# Reviewing a minibinder against a RelE/ParE family toxin

The surface this binder covers has two main parts. One is a pair of helices near the target's N-terminus, with exposed aromatic and aliphatic side chains among charged ones. The other is an arginine-rich C-terminal loop and the strand that leads into it. The target is a type II toxin-antitoxin system RelE/ParE family toxin from Gemmatimonadaceae, and the binder is a 92-residue minibinder.

Target sequence: MIEIRWTEHAFENLRGIHAQIALSSPAVAREVAARLWESVGQLRHFPDSGRMVPERRAPDLRELVLPPYRLVYRRHEAVVEILTVFHGTMRFPRRLPGEAR

Starting binder: MSEKQFKTFKELEKYLEENAHKGPPEPPHDRYKGFQIVDKLVPDEKDPKKKIEMFAIYDENYNELKMVKTSDEADAFIDEQAEIRKKKEENQ

Structure prediction before any mutation:
């Protein structure tokens, strides 16, 4: 069975996304967080459902496109590791958790 | 790998609500040497219909220090700030 693991960076992304929206609407902030959480939960059953990240040449690096966000994960044999969540209008991050410089 | 994980959305929801006011509302896109780098979209001066990505650099107290156009510039500025901090510590 596939285990879902969130990196500390990805949890901070989620906190920041929630906090920014909650300044205007706590209800919408909750809805966005729930949608991201539920979509990640489906990777337990469908770990390869995300597309390969077009910015990288790494077959184990995949993403869910959950407008307006991109959620990037690394697919291991028994683990899906959630690496980062960012707004899709932004460039792909220079560094992912565990990468140097 | 044995970092904090939540089993249910209710646990995550409680965490998010309790921590909503800790740190800046913009999630960091990148971090380097204790500084936060936040990506922003701003209008292009040459073509205001286009937006360009810029990188805002924040210190540990969430003060915006500088905005630059590239990640290399952000890293170089942070390297410079870290060196200045190191020199101050040596002179104390």

All structures and binding outcomes here come from computation, and none has been measured. Each candidate is made from, and compared with, the best design so far, called the parent. Mutated positions always belong to the binder.

## P27->D

P27, in a binder loop, lies against target N13, G16 and I17. With aspartate there, predicted binding is much weaker, and the parent stays. The model cannot place this candidate reliably. Proline probably suits the spot because it stiffens the loop and covers the helix at its glycine without burying a charge.

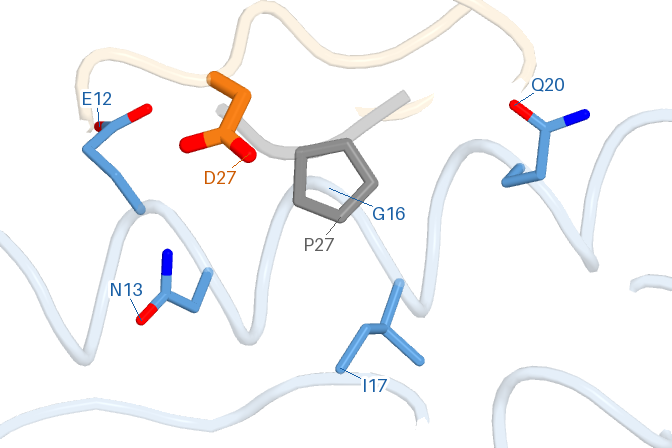
P27->D beside target N13, G16 and I17, with the old side chain gray, the new one orange and target residues blue. Throughout, dashed lines are the polar contacts of just the one model drawn; a bond that most other predictions lack is treated as absent in the text.

## F35->Y

F35, on the binder's second strand, makes no stable contact with the target. The mutation is predicted to be neutral and is not kept. Tyrosine stays out of the interface too, so its hydroxyl has no target partner.

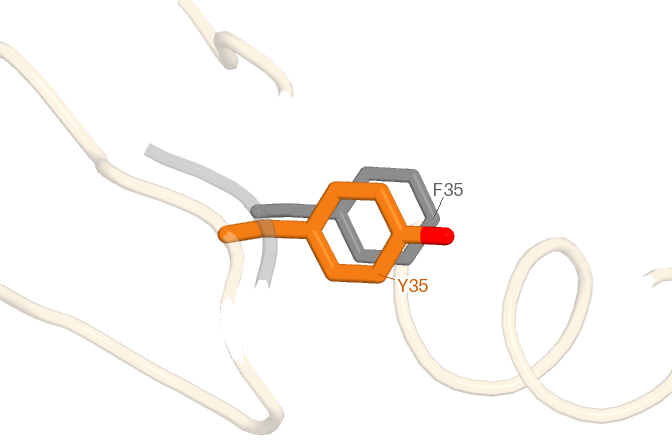
F35->Y, with the old binder overlaid on the new pose and no target residue close enough to draw.

## H29->Y

H29, on the first strand, touches target F86 and P93 and hydrogen-bonds to the backbone of target R91. The candidate comes out far behind in the prediction and is dropped. Its binding mode is uncertain, but the longer tyrosine probably cannot reproduce histidine's hydrogen bond in the same space.

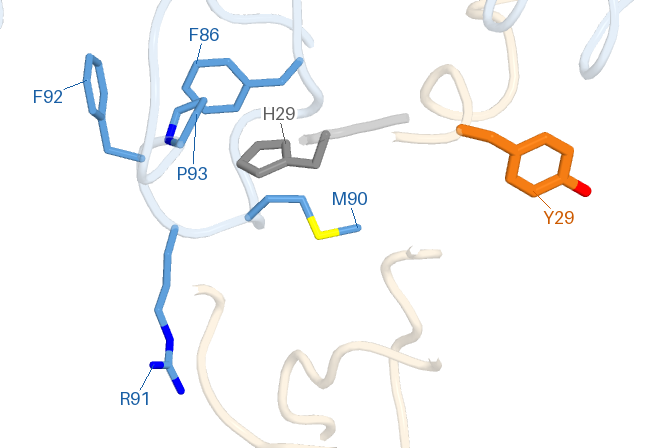
H29->Y overlaid on the parent's pose, near target F86, R91 and P93.

## K7->F, F9->Y and E53->R

K7 grazes target W37, F9 rests on target R30, A33, A34 and W37, and E53 forms a salt bridge with target R91. The predicted effect is strongly negative, and none of the three is retained. No dependable pose emerges. Placing arginine opposite target R91 could turn attraction into repulsion, though the other mutations may contribute.

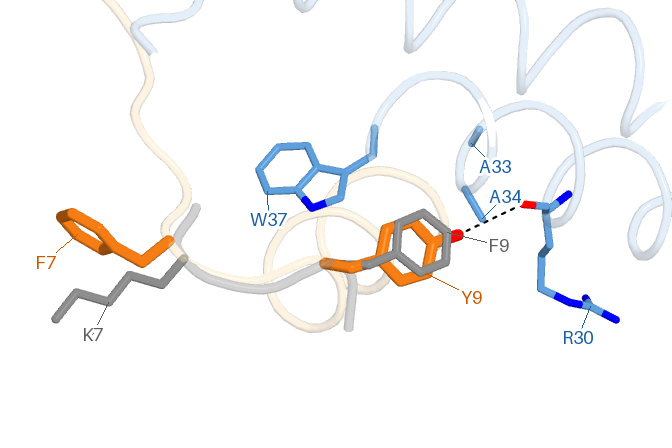
F9->Y and K7->F, with target R30, A33, A34 and W37.

## H29->F and D30->G

H29 hydrogen-bonds to the target backbone at R91, while D30 pairs with target R95. This candidate is a far poorer predicted binder and is discarded. The model finds no convincing complex. Phenylalanine cannot make the side-chain hydrogen bond, and glycine removes the charge and may loosen the strand, so either could be responsible.

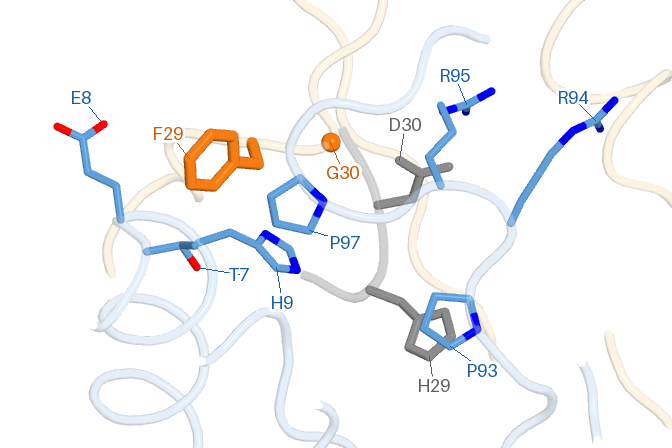
H29->F and D30->G overlaid on the parent's pose, near target P93, R94 and R95.

## K4->R

K4, near the binder's N-terminus, only brushes target F11. Predicted binding is stronger with arginine, and this candidate becomes the parent. R4 lies against target F11 and forms a salt bridge with target E8. Its broad, flat guanidinium group probably serves an aromatic ring and a neighboring carboxylate better than lysine's amine does.

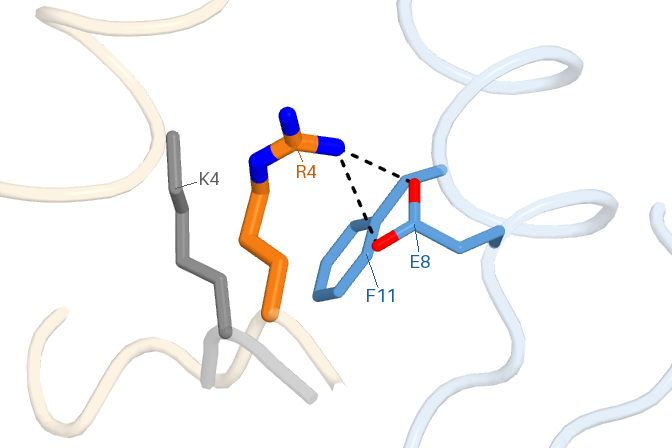
K4->R, with target E8 and F11.

## P25->T, D30->W and R31->L

P25 touches target Q20 and L23, D30 pairs with target R95, and R31 contacts target H9. Together the mutations are predicted to be deleterious, and the parent is unchanged.

T25 touches target A19 and hydrogen-bonds to target Q20, W30 turns to target H9, and L31 meets target E8. The salt bridge to target R95 disappears, and binder P27 leaves target N13 and G16. Those losses may outweigh the new contacts, but no single mutation can be blamed.

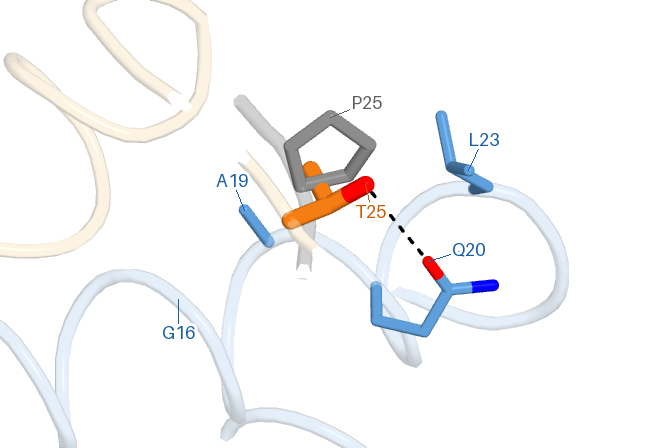
P25->T, with target G16, A19, Q20 and L23.

## F6->V

F6 sits against target F11 and W37. Valine leaves predicted binding about the same and is not adopted. It reaches both rings, while binder E3 replaces R4 against target E8 and F11. A smaller hydrophobic side chain appears sufficient at position 6.

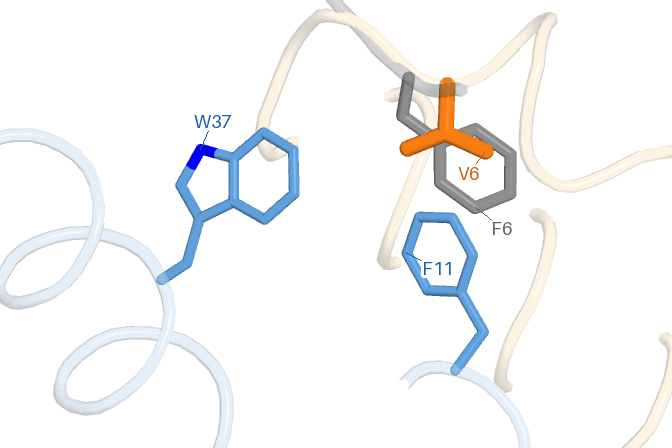
F6->V, with target F11 and W37.

## F9->R and P25->T

F9, in the binder's first helix, covers target R30, A33, A34 and W37, and P25 contacts target Q20 and L23. The pair comes out ahead in the prediction, and both mutations enter the parent.

R9 still touches target A34 and forms salt bridges with target E31 and E38, acids that phenylalanine left unused. T25 lies against target A19 and L23. Elsewhere, binder D39 gains a salt bridge to target R91, while binder R4 and E13 lose theirs. Charge matching at position 9 is a plausible benefit, although this candidate does not separate the two mutations.

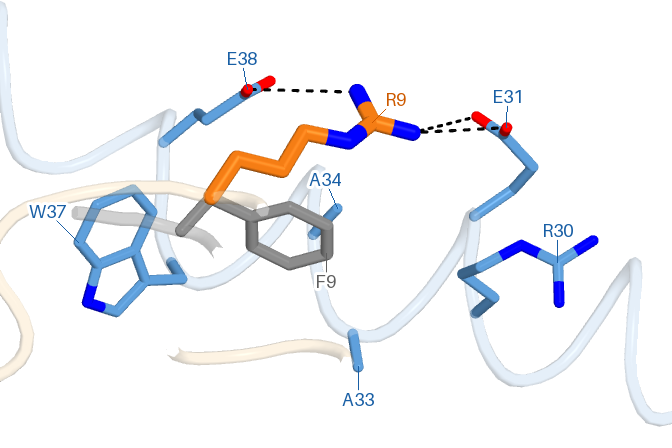
F9->R, with target R30, E31, A33, A34, W37 and E38.

## F6->L, L12->F and L41->M

F6 contacts target F11 and W37, L12 contacts target L14 and W37, and L41 has no persistent partner in this parent. The result is a better predicted binder, so all three are carried forward.

F12 spans target F11, L14, A33, A34 and W37. L6 keeps only target F11, which binder Y15 now also touches, and M41 stays off the interface. The larger ring at position 12 probably fills the hydrophobic patch between the target helices more completely, though its share of the gain is not isolated.

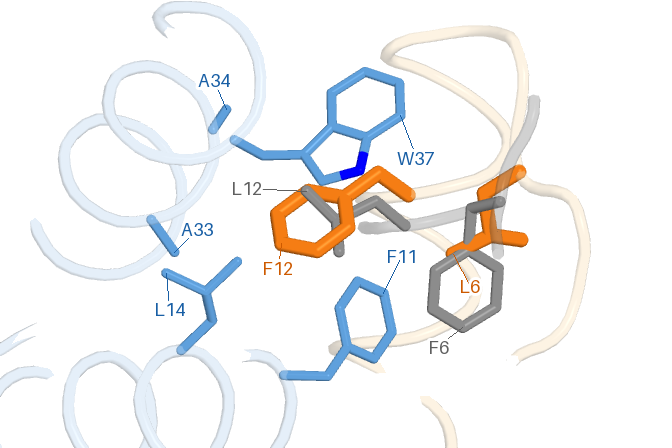
L12->F and F6->L, with target F11, L14, A33, A34 and W37.

## M1->K and R9->N

M1 makes no lasting target contact, whereas R9 bridges target E31 and E38. Predicted binding becomes much weaker, and the parent stands. K1 also has no partner. N9 hydrogen-bonds to target W37 but loses both salt bridges, and binder E53 loses its bridge to target R91. Asparagine, short and uncharged, is the likelier cause.

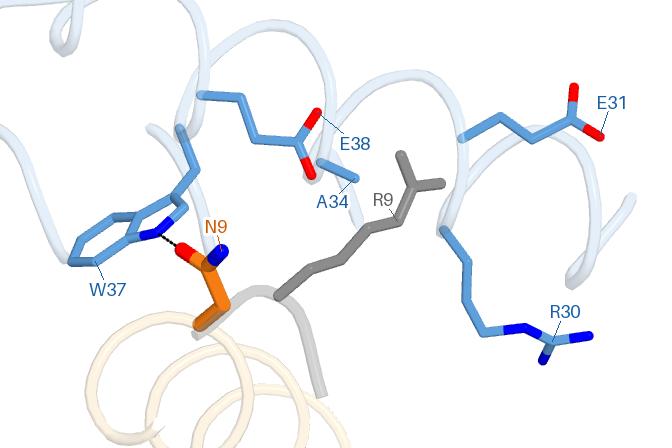
R9->N, with target E31, A34, W37 and E38.

## H29->Y, E53->L and Y62->G

H29 fits against target F86, M90 and P93 and bonds to the backbone of target R91. E53 pairs with that arginine, and Y62 hydrogen-bonds to target E12. The combination is predicted to be strongly deleterious and is rejected. No trustworthy pose is available. H29->Y was costly alone in an earlier parent, so the price of removing the other two polar groups is unknown.

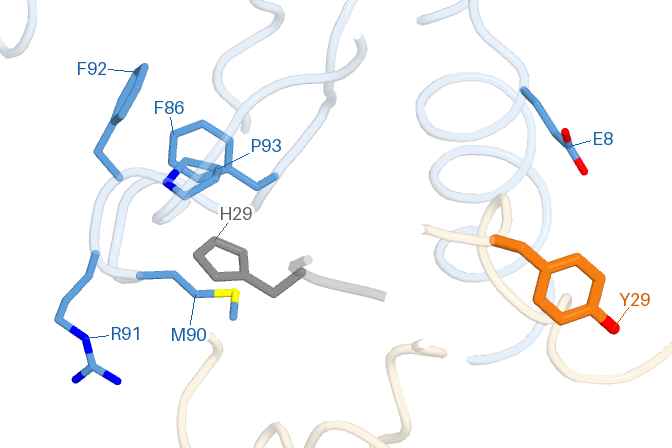
H29->Y overlaid on the parent's pose, near target F86, M90, R91 and P93.

## D75->E

D75, in the binder's second helix, forms salt bridges with target R94 and R95. Although the charge is preserved, the predicted effect is strongly negative, and aspartate stays. The model cannot settle on a complex. One extra methylene may carry the carboxylate past the position where it serves both arginines.

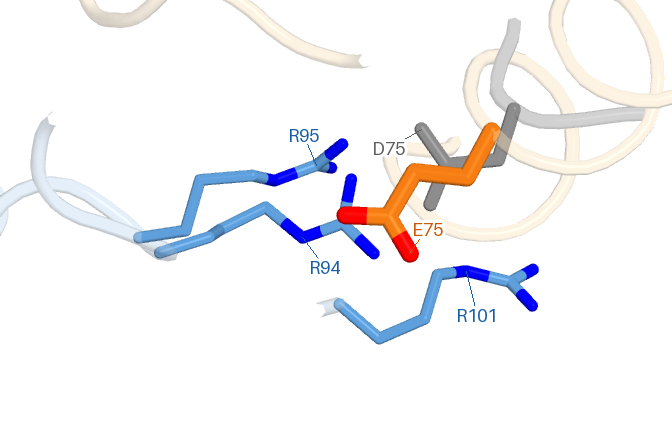
D75->E overlaid on the parent's pose, with target R94, R95 and R101.

## T8->V, E53->P and Y62->F

T8 barely reaches target W37, E53 pairs with target R91, and Y62 hydrogen-bonds to target E12. This candidate falls far behind in the prediction and is set aside. Its placement is unreliable. Proline removes an acid and may disrupt the third strand, while phenylalanine lacks tyrosine's hydroxyl, and their effects cannot be separated from that of valine.

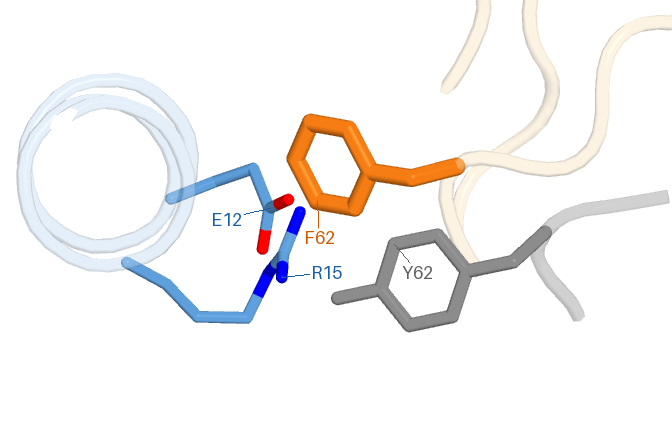
Y62->F overlaid on the parent's pose, with target E12 and R15.

## T25->P

T25 touches target L23 and shares a backbone hydrogen bond with target Q20. Restoring the starting proline gives a much poorer predicted binder, so threonine remains. P25 keeps the hydrogen bond but contacts target A19 instead of L23. That small shift hardly explains so large a loss, and proline may constrain the loop unfavorably in this parent.

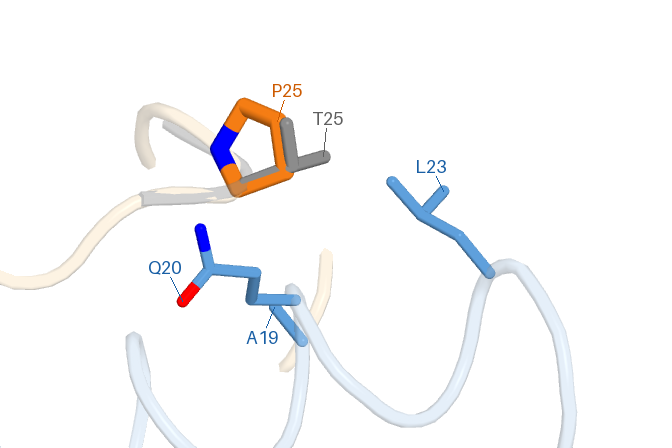
T25->P, with target A19, Q20 and L23.

## F12->I and P28->I

F12 spans the hydrophobic patch between the target helices. P28 touches target H9 and E12, and its backbone bonds to target N13. Predicted binding is far weaker, and neither mutation is kept.

I12 retains only target W37. I28 keeps target E12 and the hydrogen bond but loses target H9, and binder P27 slips off target N13. An underfilled patch is a likely cause, possibly compounded by a less rigid loop.

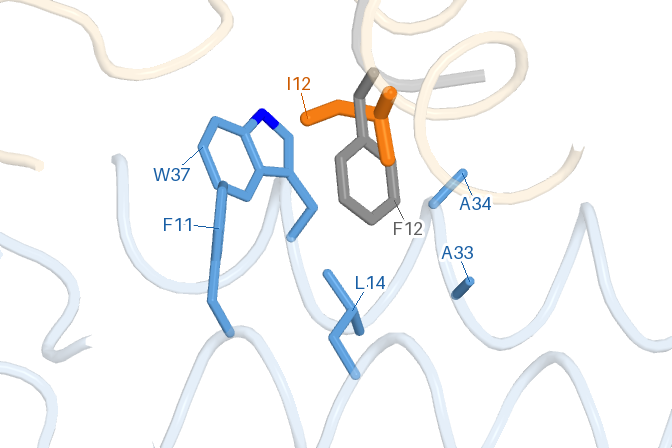
F12->I, with target F11, L14, A33, A34 and W37.

## M1->I, L16->I and P24->A

M1 is off the interface, L16 touches target H18, and the backbone of P24 bonds to target R15. The trio comes out far behind in the prediction, leaving the parent in place.

I1 makes no stable contact, I16 adds target L14 and R15, and A24 keeps the hydrogen bond. These contacts do not account for the loss. A beta-branched residue in the helix or a looser loop might.

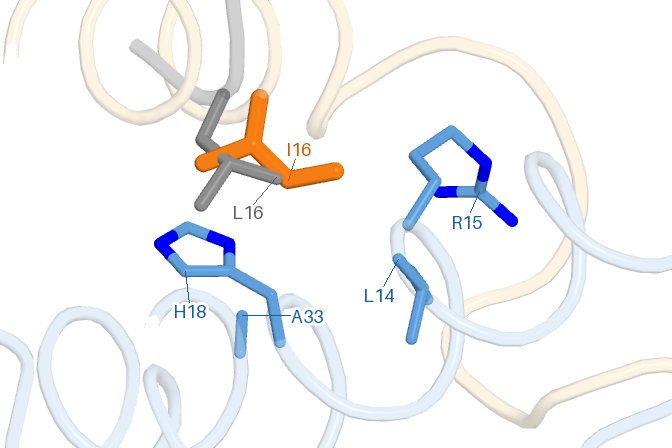
L16->I, with target L14, R15, H18 and A33.

## E26->Y, R31->K and Y32->E

E26 skims target G16 and Q20. R31 forms a salt bridge with target E8, and Y32 lies against target R95 and R101, hydrogen-bonding to the latter. The predicted effect is heavily negative, and the set is dropped. The model gives no credible binding mode. Glutamate may be a poor substitute for a ring against arginines, but the shorter lysine or the bulky Y26 could also be responsible.

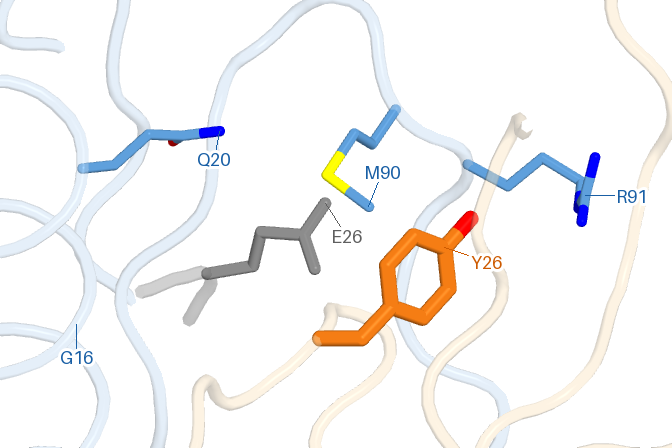
E26->Y overlaid on the parent's pose, with target G16, Q20, M90 and R91.

## P28->G, H29->Y and L65->I

P28 contacts target H9, E12 and N13, H29 sits among target F86, M90, R91 and P93, and L65 has no regular target partner. This combination is predicted to be severely deleterious and is not taken forward. The pose is again uncertain. Tyrosine at position 29 could be enough to explain the result, and glycine may further loosen the loop.

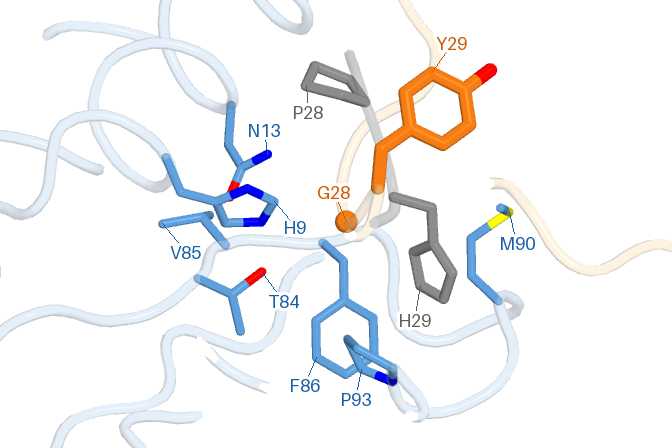
H29->Y and P28->G overlaid on the parent's pose, near target H9, N13, F86, M90 and P93.

## The resulting design

The best design carries K4->R, F6->L, F9->R, L12->F, P25->T and L41->M. It is a far better predicted binder than the starting design, and its interface is modelled with confidence.

Final binder: MSERQLKTRKEFEKYLEENAHKGPTEPPHDRYKGFQIVDKMVPDEKDPKKKIEMFAIYDENYNELKMVKTSDEADAFIDEQAEIRKKKEENQ

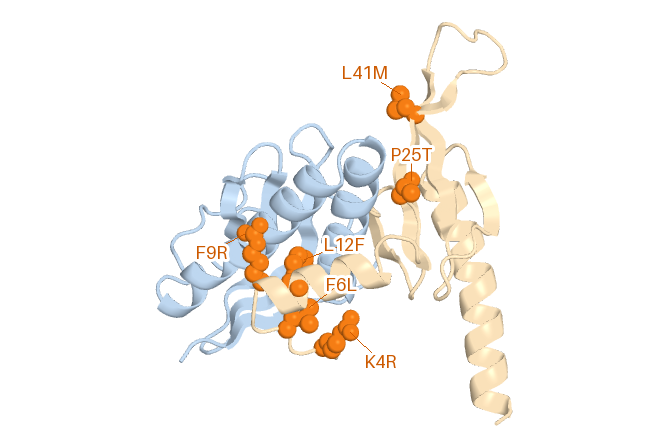
The whole final complex, with the target pale blue, the binder pale orange and side chains that differ from the start as orange spheres.

## What this target wants from a binder

On the target's helices, the predictions favor a large aromatic at binder position 12, covering target F11, L14, A33, A34 and W37, and a long cation at position 9, reaching target E31 and E38. Both preferences rest on combined mutations. Position 6 accepts smaller hydrophobic residues. Arginine at position 4 helped when introduced, although its contacts do not persist in the final model.

In the binder's central loop and first strand, the predictions favor T25 in the final background, proline at 27 and histidine at 29, each supported by a single mutation. P28 also appears worth preserving.

Along the target's C-terminal loop, the modelled interface relies on well-placed acids: binder D30, E53, D72, D75 and D79 pair with target R91, R94, R95 and R101. Binder R31, Y32 and Y62 add polar contacts, though they were only changed in combinations.

The predictions argue against aspartate at 27, larger rings at 29, shrinking positions 9 or 12, and stripping acids from around the target's arginines. Keeping a charge or adding contacts is no guarantee either, since even glutamate in place of D75 sharply weakens predicted binding.